Q: The target is a bacterial DUF2442 domain-containing protein: MLHLIDAKYVSDYRIWVSFDDGSDGVVNLSNLLKGPIFEPLKEFDQFKAFTVDPELETVVWSNGADLAPEFLKAHLEPNH

The starting antibody Fv, numbered sequentially along each chain, is: VH: QVQLQESGAEVMKPGASVKISCKATGYTFTNYKMEWVKQRPGHGLEWIGEIKPKDGSTYYNEKFKGKATFTADTSSNTAYMQLSSLTSEDSAVYYCARGWSLFDYWGQGTTLTVSS VL: DIELTQSPATLSVTPGDSVSLSCRASQSVDVYLHWYQQKSHESPRLLIKYLVLSESGIPSRFSGSGSGTDFTLSINSVETEDFGMYFCQQVYDKTRTFGGGTKLEIK

In silico complex, binder last:
Amino acid sequence: MLHLIDAKYVSDYRIWVSFDDGSDGVVNLSNLLKGPIFEPLKEFDQFKAFTVDPELETVVWSNGADLAPEFLKAHLEPNH
Amino acid sequence: QVQLQESGAEVMKPGASVKISCKATGYTFTNYKMEWVKQRPGHGLEWIGEIKPKDGSTYYNEKFKGKATFTADTSSNTAYMQLSSLTSEDSAVYYCARGWSLFDYWGQGTTLTVSS
Amino acid sequence: DIELTQSPATLSVTPGDSVSLSCRASQSVDVYLHWYQQKSHESPRLLIKYLVLSESGIPSRFSGSGSGTDFTLSINSVETEDFGMYFCQQVYDKTRTFGGGTKLEIK
């Protein structure tokens, strides 16, 4: 099972993530924040306020939104 | 606690081959790529390439194809770089580094001197 | 290959000065730019990753900025332990490349 180790805000709606399989990268969430629970996160101050929940081992926001590690990994920006 | 321990310094003659080892401790060896970097005075840092210990797949900087060969031994958590057909241009310090896109932990470096 | 040009080659300062080290890429590398420090007789150490993110344990006086092709490592109030070499690295391309380095030296 994939687990998130760390996540940090980079710029815009982009976060850096690292996983327990040794991979890391940047995810651009600008077109992936869909639905009522994610709409408030379009405000940058709210978007930046995510944490890595140590029990869920994923990205969470205080309003209850979260993003699964597998989802984050599937949306890593590709190398060019 | 992550540590990469490289083999000791080498003095070699032109035309020979050398094998540098990099032993990993403190993390799951098969979860990360191992990167190799060359450093010469006046040439800075040059990326040689990488190996994925999990499946043995490699990717080489075109400049080093035919010069460097990577292997990994998952039973001993050790990566290896072999350099062939040595010339004076191969005299350098060689680093292993734990990677994917981040080279977050580095070995202490192996000094290779190639002289006649 | 993507070339990274660092300037100046050498930067002589006194402790307490604030400095900026430049890295210019031959094409856009987006945010895929890292900075390493290498002190005399040591291996490189990752300082700043993905343009702006400090690695764990790095003093707050180090910061990264820039965009696309122009990047800056800033050191506010240089301390004596900061003298050494600084390298930028791009990982936008599969063939990783490093800049030629900037030597930060006393005086």
């Amino acid at each position: 099972m994939l687990h998130l180790i760390d996540a940090k805000y980079v710029s815009d709606y982009r976060i850096w993530v690292s996983f327990d399989d040794g991979s890391d990268g940047v995810v651009n969430l600008s077109n992936l924040l869909k639905g009522p629970i994610f709409e408030p996160l379009k405000e940058f101050d709210q978007f930046k306020a995510f944490t890595v929940d140590p029990e869920l081992e994923t990205v969470v926001w205080s309003n209850g939104a979260d993003l699964a590690p597998e989802f984050l990994k599937a949306h890593l920006e590709p190398n060019h | 606690q992550v540590q990469l321990q490289e083999s000791g310094a080498e003095v070699m003659k032109p035309g020979a081959s050398v094998k540098i080892s990099c032993k990993a401790t403190g993390y799951t060896f098969t979860n990360y790529k191992m990167e190799w970097v060359k450093q010469r005075p006046g040439h800075g840092l040059e990326w040689i390439g990488e190996i994925k210990p999990k499946d043995g797949s490699t990717y080489y900087n075109e400049k080093f194809k035919g010069k460097a060969t990577f292997t990994a031994d998952t039973s001993s958590n050790t990566a290896y770089m072999q350099l062939s057909s040595l010339t004076s241009e191969d005299s350098a310090v060689y680093y292993c580094a734990r990677g994917w896109s981040l080279f977050d932990y580095w070995g202490q470096g192996t000094t290779l001197t190639v002289s006649s | 290959d993507i070339e990274l040009t660092q300037s100046p080659a050498t930067l002589s300062v006194t402790p307490g000065d604030s400095v900026s080290l430049s890295c210019r890429a031959s094409q856009s590398v987006d945010v895929y730019l890292h900075w390493y420090q290498q002190k005399s007789h040591e291996s490189p150490r990752l300082l700043i990753k993905y343009l702006v993110l400090s690695e764990s344990g790095i003093p707050s006086r180090f910061s990264g900025s820039g965009s696309g092709t122009d990047f800056t490592l800033s050191i506010n109030s240089v301390e004596t332990e900061d003298f050494g070499m600084y390298f930028c690295q791009q990982v936008y391309d599969k063939t990783r490349t490093f800049g030629g380095g900037t030597k930060l030296e006393i005086k």

A: All structures here are predicted, and every verdict on binding is computed from their interfaces rather than measured.

Q: What does heavy Y32S/L102A do?

A: Predicted binding is essentially unchanged. In CDR-H1, Y32 rests against target G22, while L102 in CDR-H3 lies against target W16 and D24. Neither smaller replacement keeps a steady contact. New packing by light V52 and K94 may compensate. The starting design remains the parent.

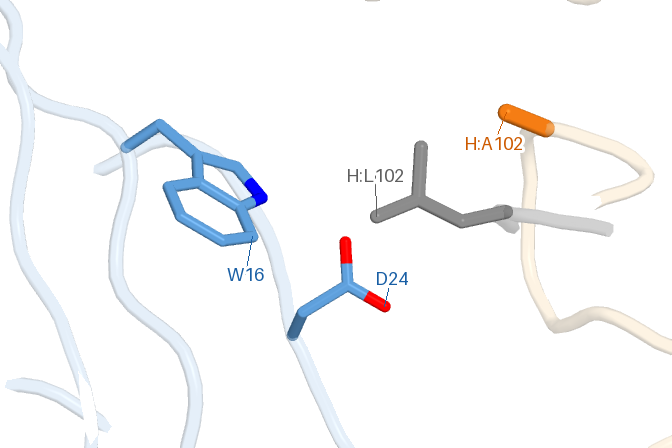
Heavy L102A near target W16 and D24, with the old side chain gray, the new one orange and target residues blue. Here and below, any dashes link polar atoms that lie close in one sampled model; only those that persist from model to model count as bonds in the text.

Q: And light Y32D, in CDR-L1?

A: It is a poorer predicted binder. The tyrosine hydrogen-bonds to target E77, whereas the mutant has no reliable pose. Aspartate is shorter and would probably repel that glutamate.

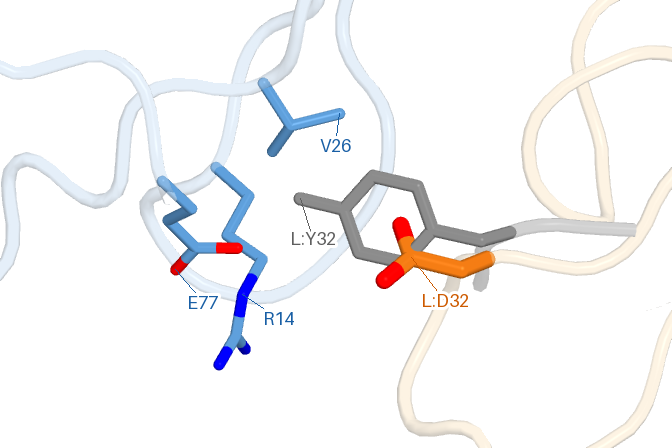
Light Y32D with target R14, V26 and E77.

Q: How about heavy L102I with light D93S?

A: The predicted effect is neutral, so neither is kept. Isoleucine, branched nearer the backbone, loses target W16 and only grazes D24. Light position 93, in CDR-L3, just brushes target H80 with either side chain.

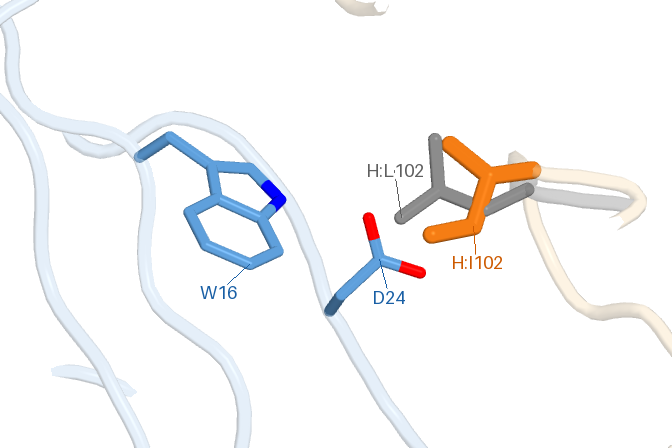
Heavy L102I with target W16 and D24.

Q: What about heavy N31S, in CDR-H1?

A: Predicted binding holds level, and the parent stays. Asparagine hydrogen-bonds to the target's D20 backbone and packs against D21; serine merely skims D21 and G22. That hydrogen bond appears dispensable.

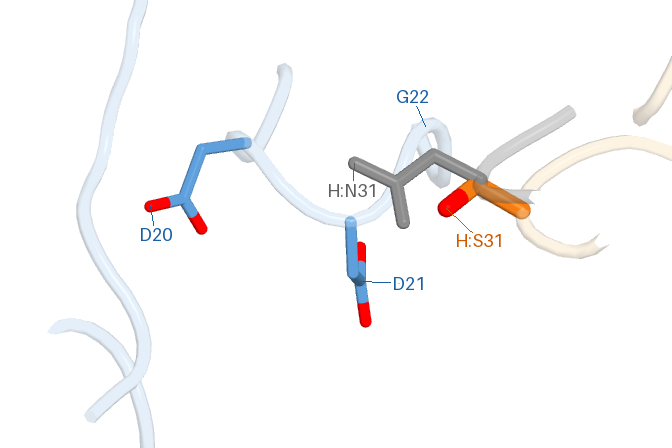
Heavy N31S with target D20, D21 and G22.

Q: What happens with light D30W?

A: It is predicted to diminish binding sharply. This CDR-L1 aspartate forms a salt bridge with target R14, despite lying near the like-charged E77. No dependable pose emerges with tryptophan. Lost charge pairing, added bulk or both could be responsible.

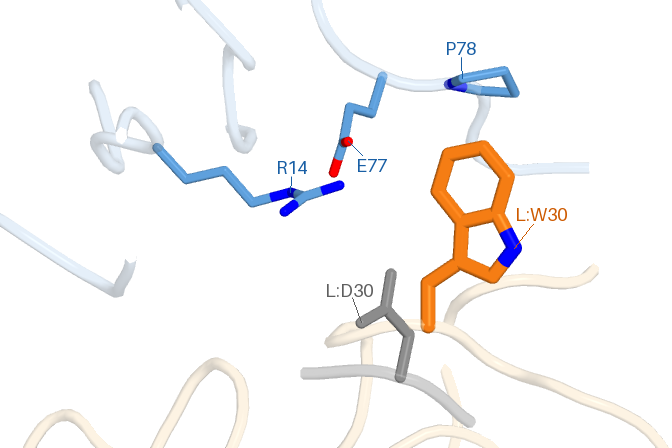
Light D30W with target R14, E77 and P78.

Q: And heavy W100N, in CDR-H3?

A: This mutant is a better predicted binder and becomes the parent. Tryptophan hydrogen-bonds to the target's G22 backbone and covers G22 and S23, while asparagine hardly reaches G22. Heavy N31 now bonds to the target's D21 backbone. The contacts do not readily explain the gain, though a smaller polar residue may suit this acidic patch.

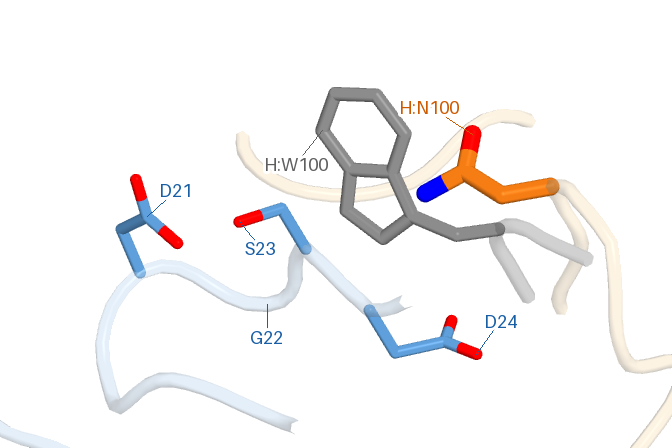
Heavy W100N with target D21 through D24.

Q: What does light Y92R do in CDR-L3?

A: The predicted effect is negative. Tyrosine lies against target H80, which arginine scarcely touches. Light K94 picks up H80, but heavy N31 loses its bond to target D21. A flat ring probably fits the histidine better than a flexible, charged chain.

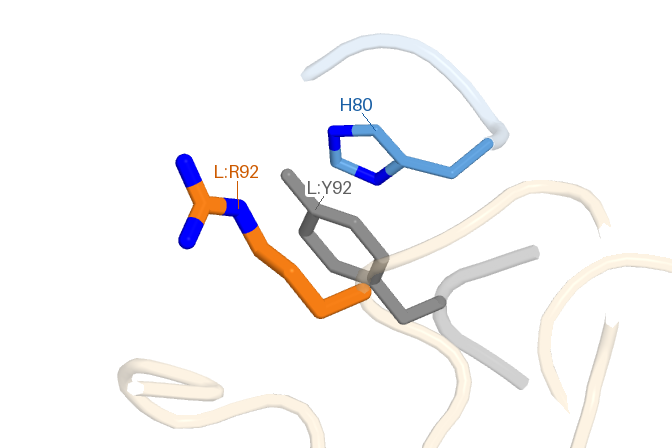
Light Y92R with target H80.

Q: How does heavy N31R with light Y32H fare?

A: The pair is predicted to diminish binding. Arginine moves the backbone hydrogen bond and packing from target D21 to D20. Histidine keeps the bond to target E77 and adds contact with V26, but light Y50 loses its bond to target D24. That loss may matter, though neither mutation can be blamed individually.

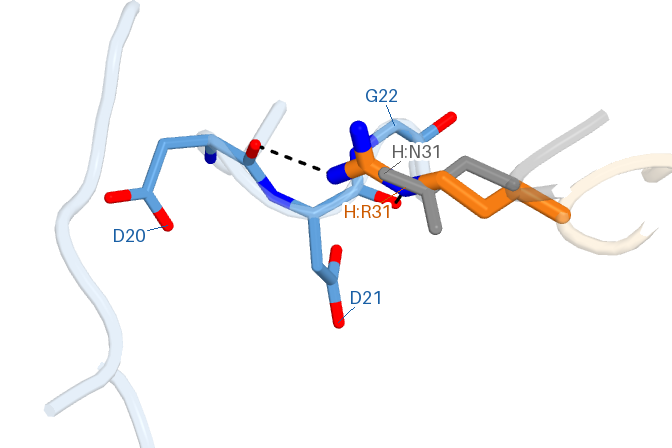
Heavy N31R with target D20, D21 and G22.

Q: And light Y32N/D93S?

A: It is a much poorer predicted binder. Asparagine gives up the bond to target E77 and only grazes V26, while S93 stays marginal at target H80. CDR-H1 contacts also rearrange. Since D93S appeared in a neutral pair earlier, losing the tyrosine's reach is the likelier cause.

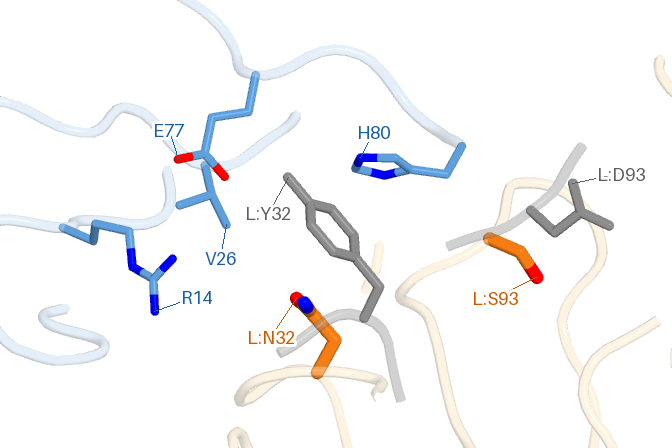
Light Y32N/D93S with target R14, V26, E77 and H80.

Q: What about heavy L102S with light Y50E?

A: The predicted effect is strongly negative. Y50, in CDR-L2, packs against target W16 and V26 and hydrogen-bonds to D24. Glutamate keeps only faint contacts, and heavy S102 lets go of target D24. New heavy-chain backbone bonds do not make up the difference. An acid plausibly suits neither the hydrophobic patch nor the neighboring aspartate, although both mutations could contribute.

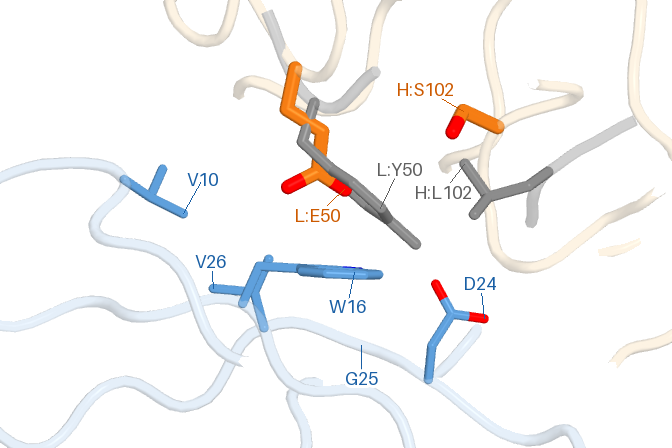
Light Y50E and heavy L102S with target W16, D24 and V26.

Q: What comes of heavy S101N with light D93S?

A: They are predicted to boost binding greatly, and both enter the parent. In CDR-H3, S101 hardly touches target D24 at this stage, but the longer asparagine hydrogen-bonds to its backbone. Heavy L102 regains target W16, and light Y32 packs against target V26. Light S93 still only brushes target H80. The contacts point toward N101, but no mutant isolates it.

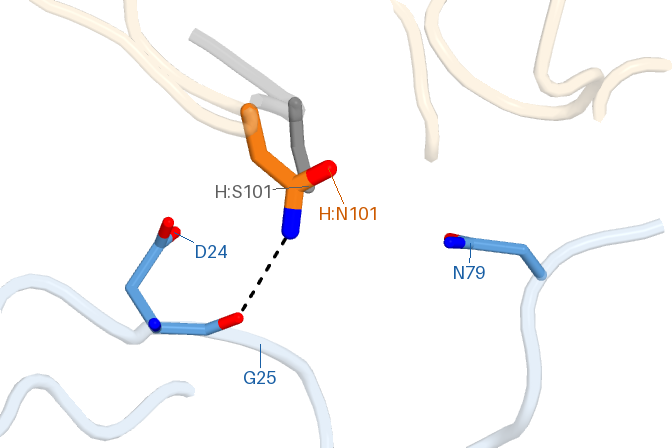
Heavy S101N with target D24, G25 and N79.

Q: And heavy L102Q with light L53Q?

A: This is a far poorer predicted binder. Heavy Q102 barely reaches target W16 and loses D24. Light L53, in CDR-L2, sits against target K8 and W16; glutamine instead meets Y9 and V10, bonding to the V10 backbone as the whole pose shifts. Replacing both leucines with polar residues may loosen the hydrophobic grip on W16.

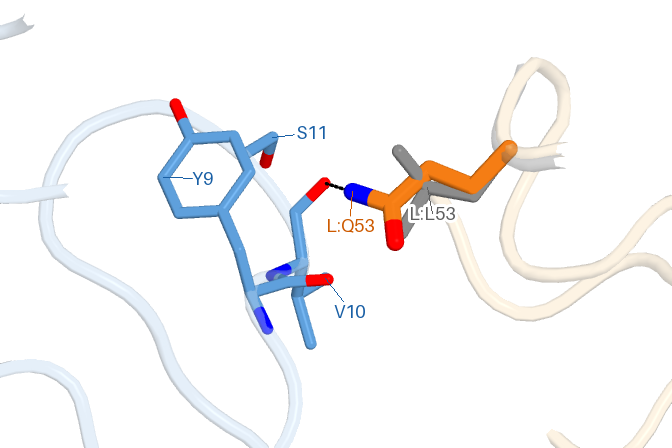
Light L53Q with target Y9, V10 and S11, the old binder laid onto the new pose.

Q: What does heavy K33D with light V91I do?

A: The predicted effect is positive, and both are carried forward. Neither position, in CDR-H1 and CDR-L3 respectively, steadily touches the target before or after. Heavy L102 even loses target W16, and light Y32 loses target V26. The contacts leave this gain unexplained.

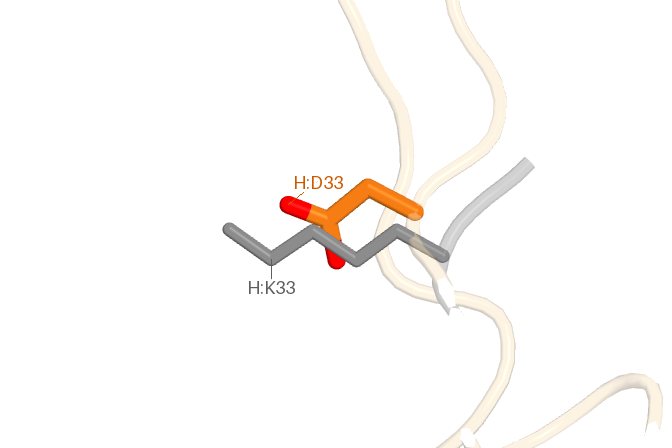
Heavy K33D, with no target residue close enough to draw.

Q: How about heavy L102G with light Y92R?

A: Together they are predicted to diminish binding severely. Glycine abandons the packing against target D24 and may make CDR-H3 floppier. Arginine loses both the tyrosine's packing and its backbone-to-backbone bond with target H80. Y92R was already unfavorable alone in an earlier parent, and glycine may add to the cost.

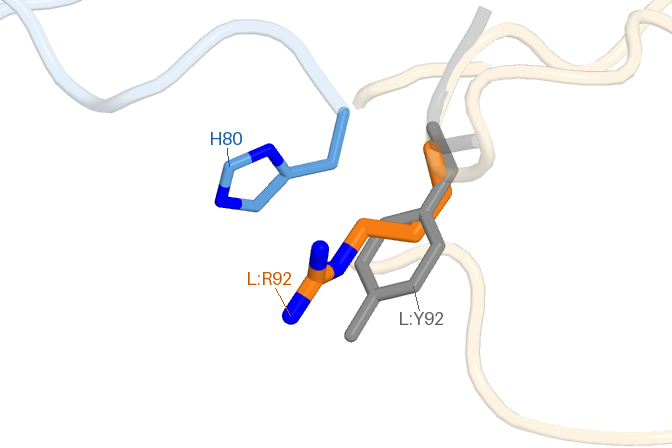
Light Y92R with target H80.

Q: And heavy L102F with light V31S?

A: The mutant is a much poorer predicted binder. Phenylalanine keeps target D24 and adds W16. In CDR-L1, serine trades valine's packing against target V10 and R14 for a hydrogen bond to R14, and light V52 also loses V10. Uncovering that nonpolar spot may be costly, though crowding by phenylalanine cannot be excluded.

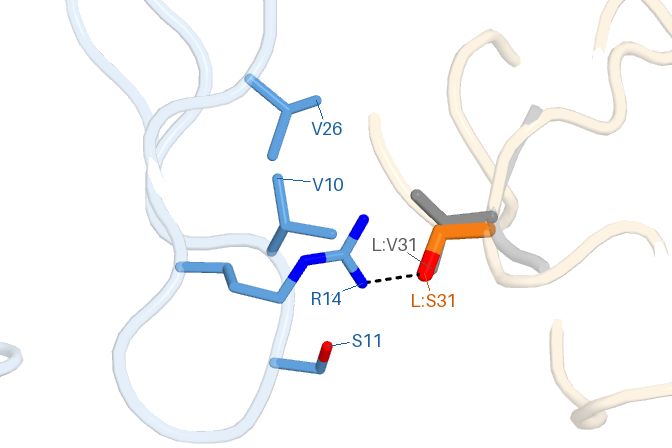
Light V31S with target V10, S11, R14 and V26.

Q: What about heavy N101L with light Y50F?

A: The predicted effect is strongly negative. Leucine packs against target D24 but loses the bond to its backbone. Phenylalanine retains target W16 and V26 but lacks the hydroxyl that bonds to D24. Heavy L102 also leaves D24. This suggests that the aspartate needs polar partners, without showing which matters more.

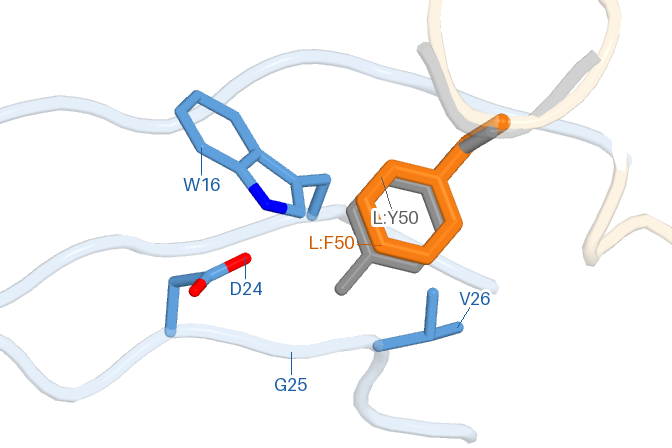
Light Y50F with target W16, D24, G25 and V26.

Q: Which design is best overall?

A: The one carrying heavy K33D/W100N/S101N and light V91I/D93S. It is a far better predicted binder than the start, with a confidently modelled interface: VH: QVQLQESGAEVMKPGASVKISCKATGYTFTNYDMEWVKQRPGHGLEWIGEIKPKDGSTYYNEKFKGKATFTADTSSNTAYMQLSSLTSEDSAVYYCARGNNLFDYWGQGTTLTVSS VL: DIELTQSPATLSVTPGDSVSLSCRASQSVDVYLHWYQQKSHESPRLLIKYLVLSESGIPSRFSGSGSGTDFTLSINSVETEDFGMYFCQQIYSKTRTFGGGTKLEIK

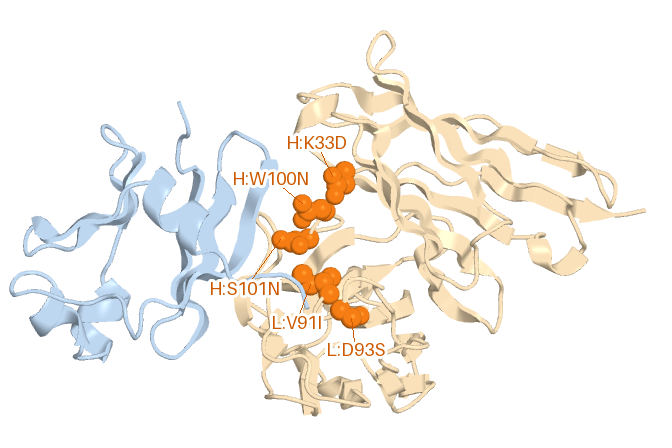
The final complex, with the target pale blue, the binder pale orange and side chains that differ from the start as orange spheres.

Q: What does this target want from a binder?

A: The predictions favor nonpolar cover for its strand surface, with well-placed polar partners alongside. Light V31, V52, Y50 and L53 cover target V10, W16 and V26, and light K49 also lies against W16. Target D24 takes hydrogen bonds from light Y50 and, through its backbone, heavy N101. An acid at light 30 pairs with target R14, while tyrosines at light 32 and 92 serve target E77 and H80.

At heavy 100, asparagine is preferred to tryptophan. Heavy 31 tolerates serine, and heavy 102 tolerated alanine and isoleucine in early paired mutants, though leucine remains the safest choice. Heavy D33 and light I91 are favored together for unclear reasons.

The predictions argue against bulk in place of the light 30 acid, replacing those light-chain tyrosines, making the nonpolar contacts polar, or stripping hydrogen bonds from target D24. Several of these lessons rest on paired mutations, so individual contributions remain uncertain.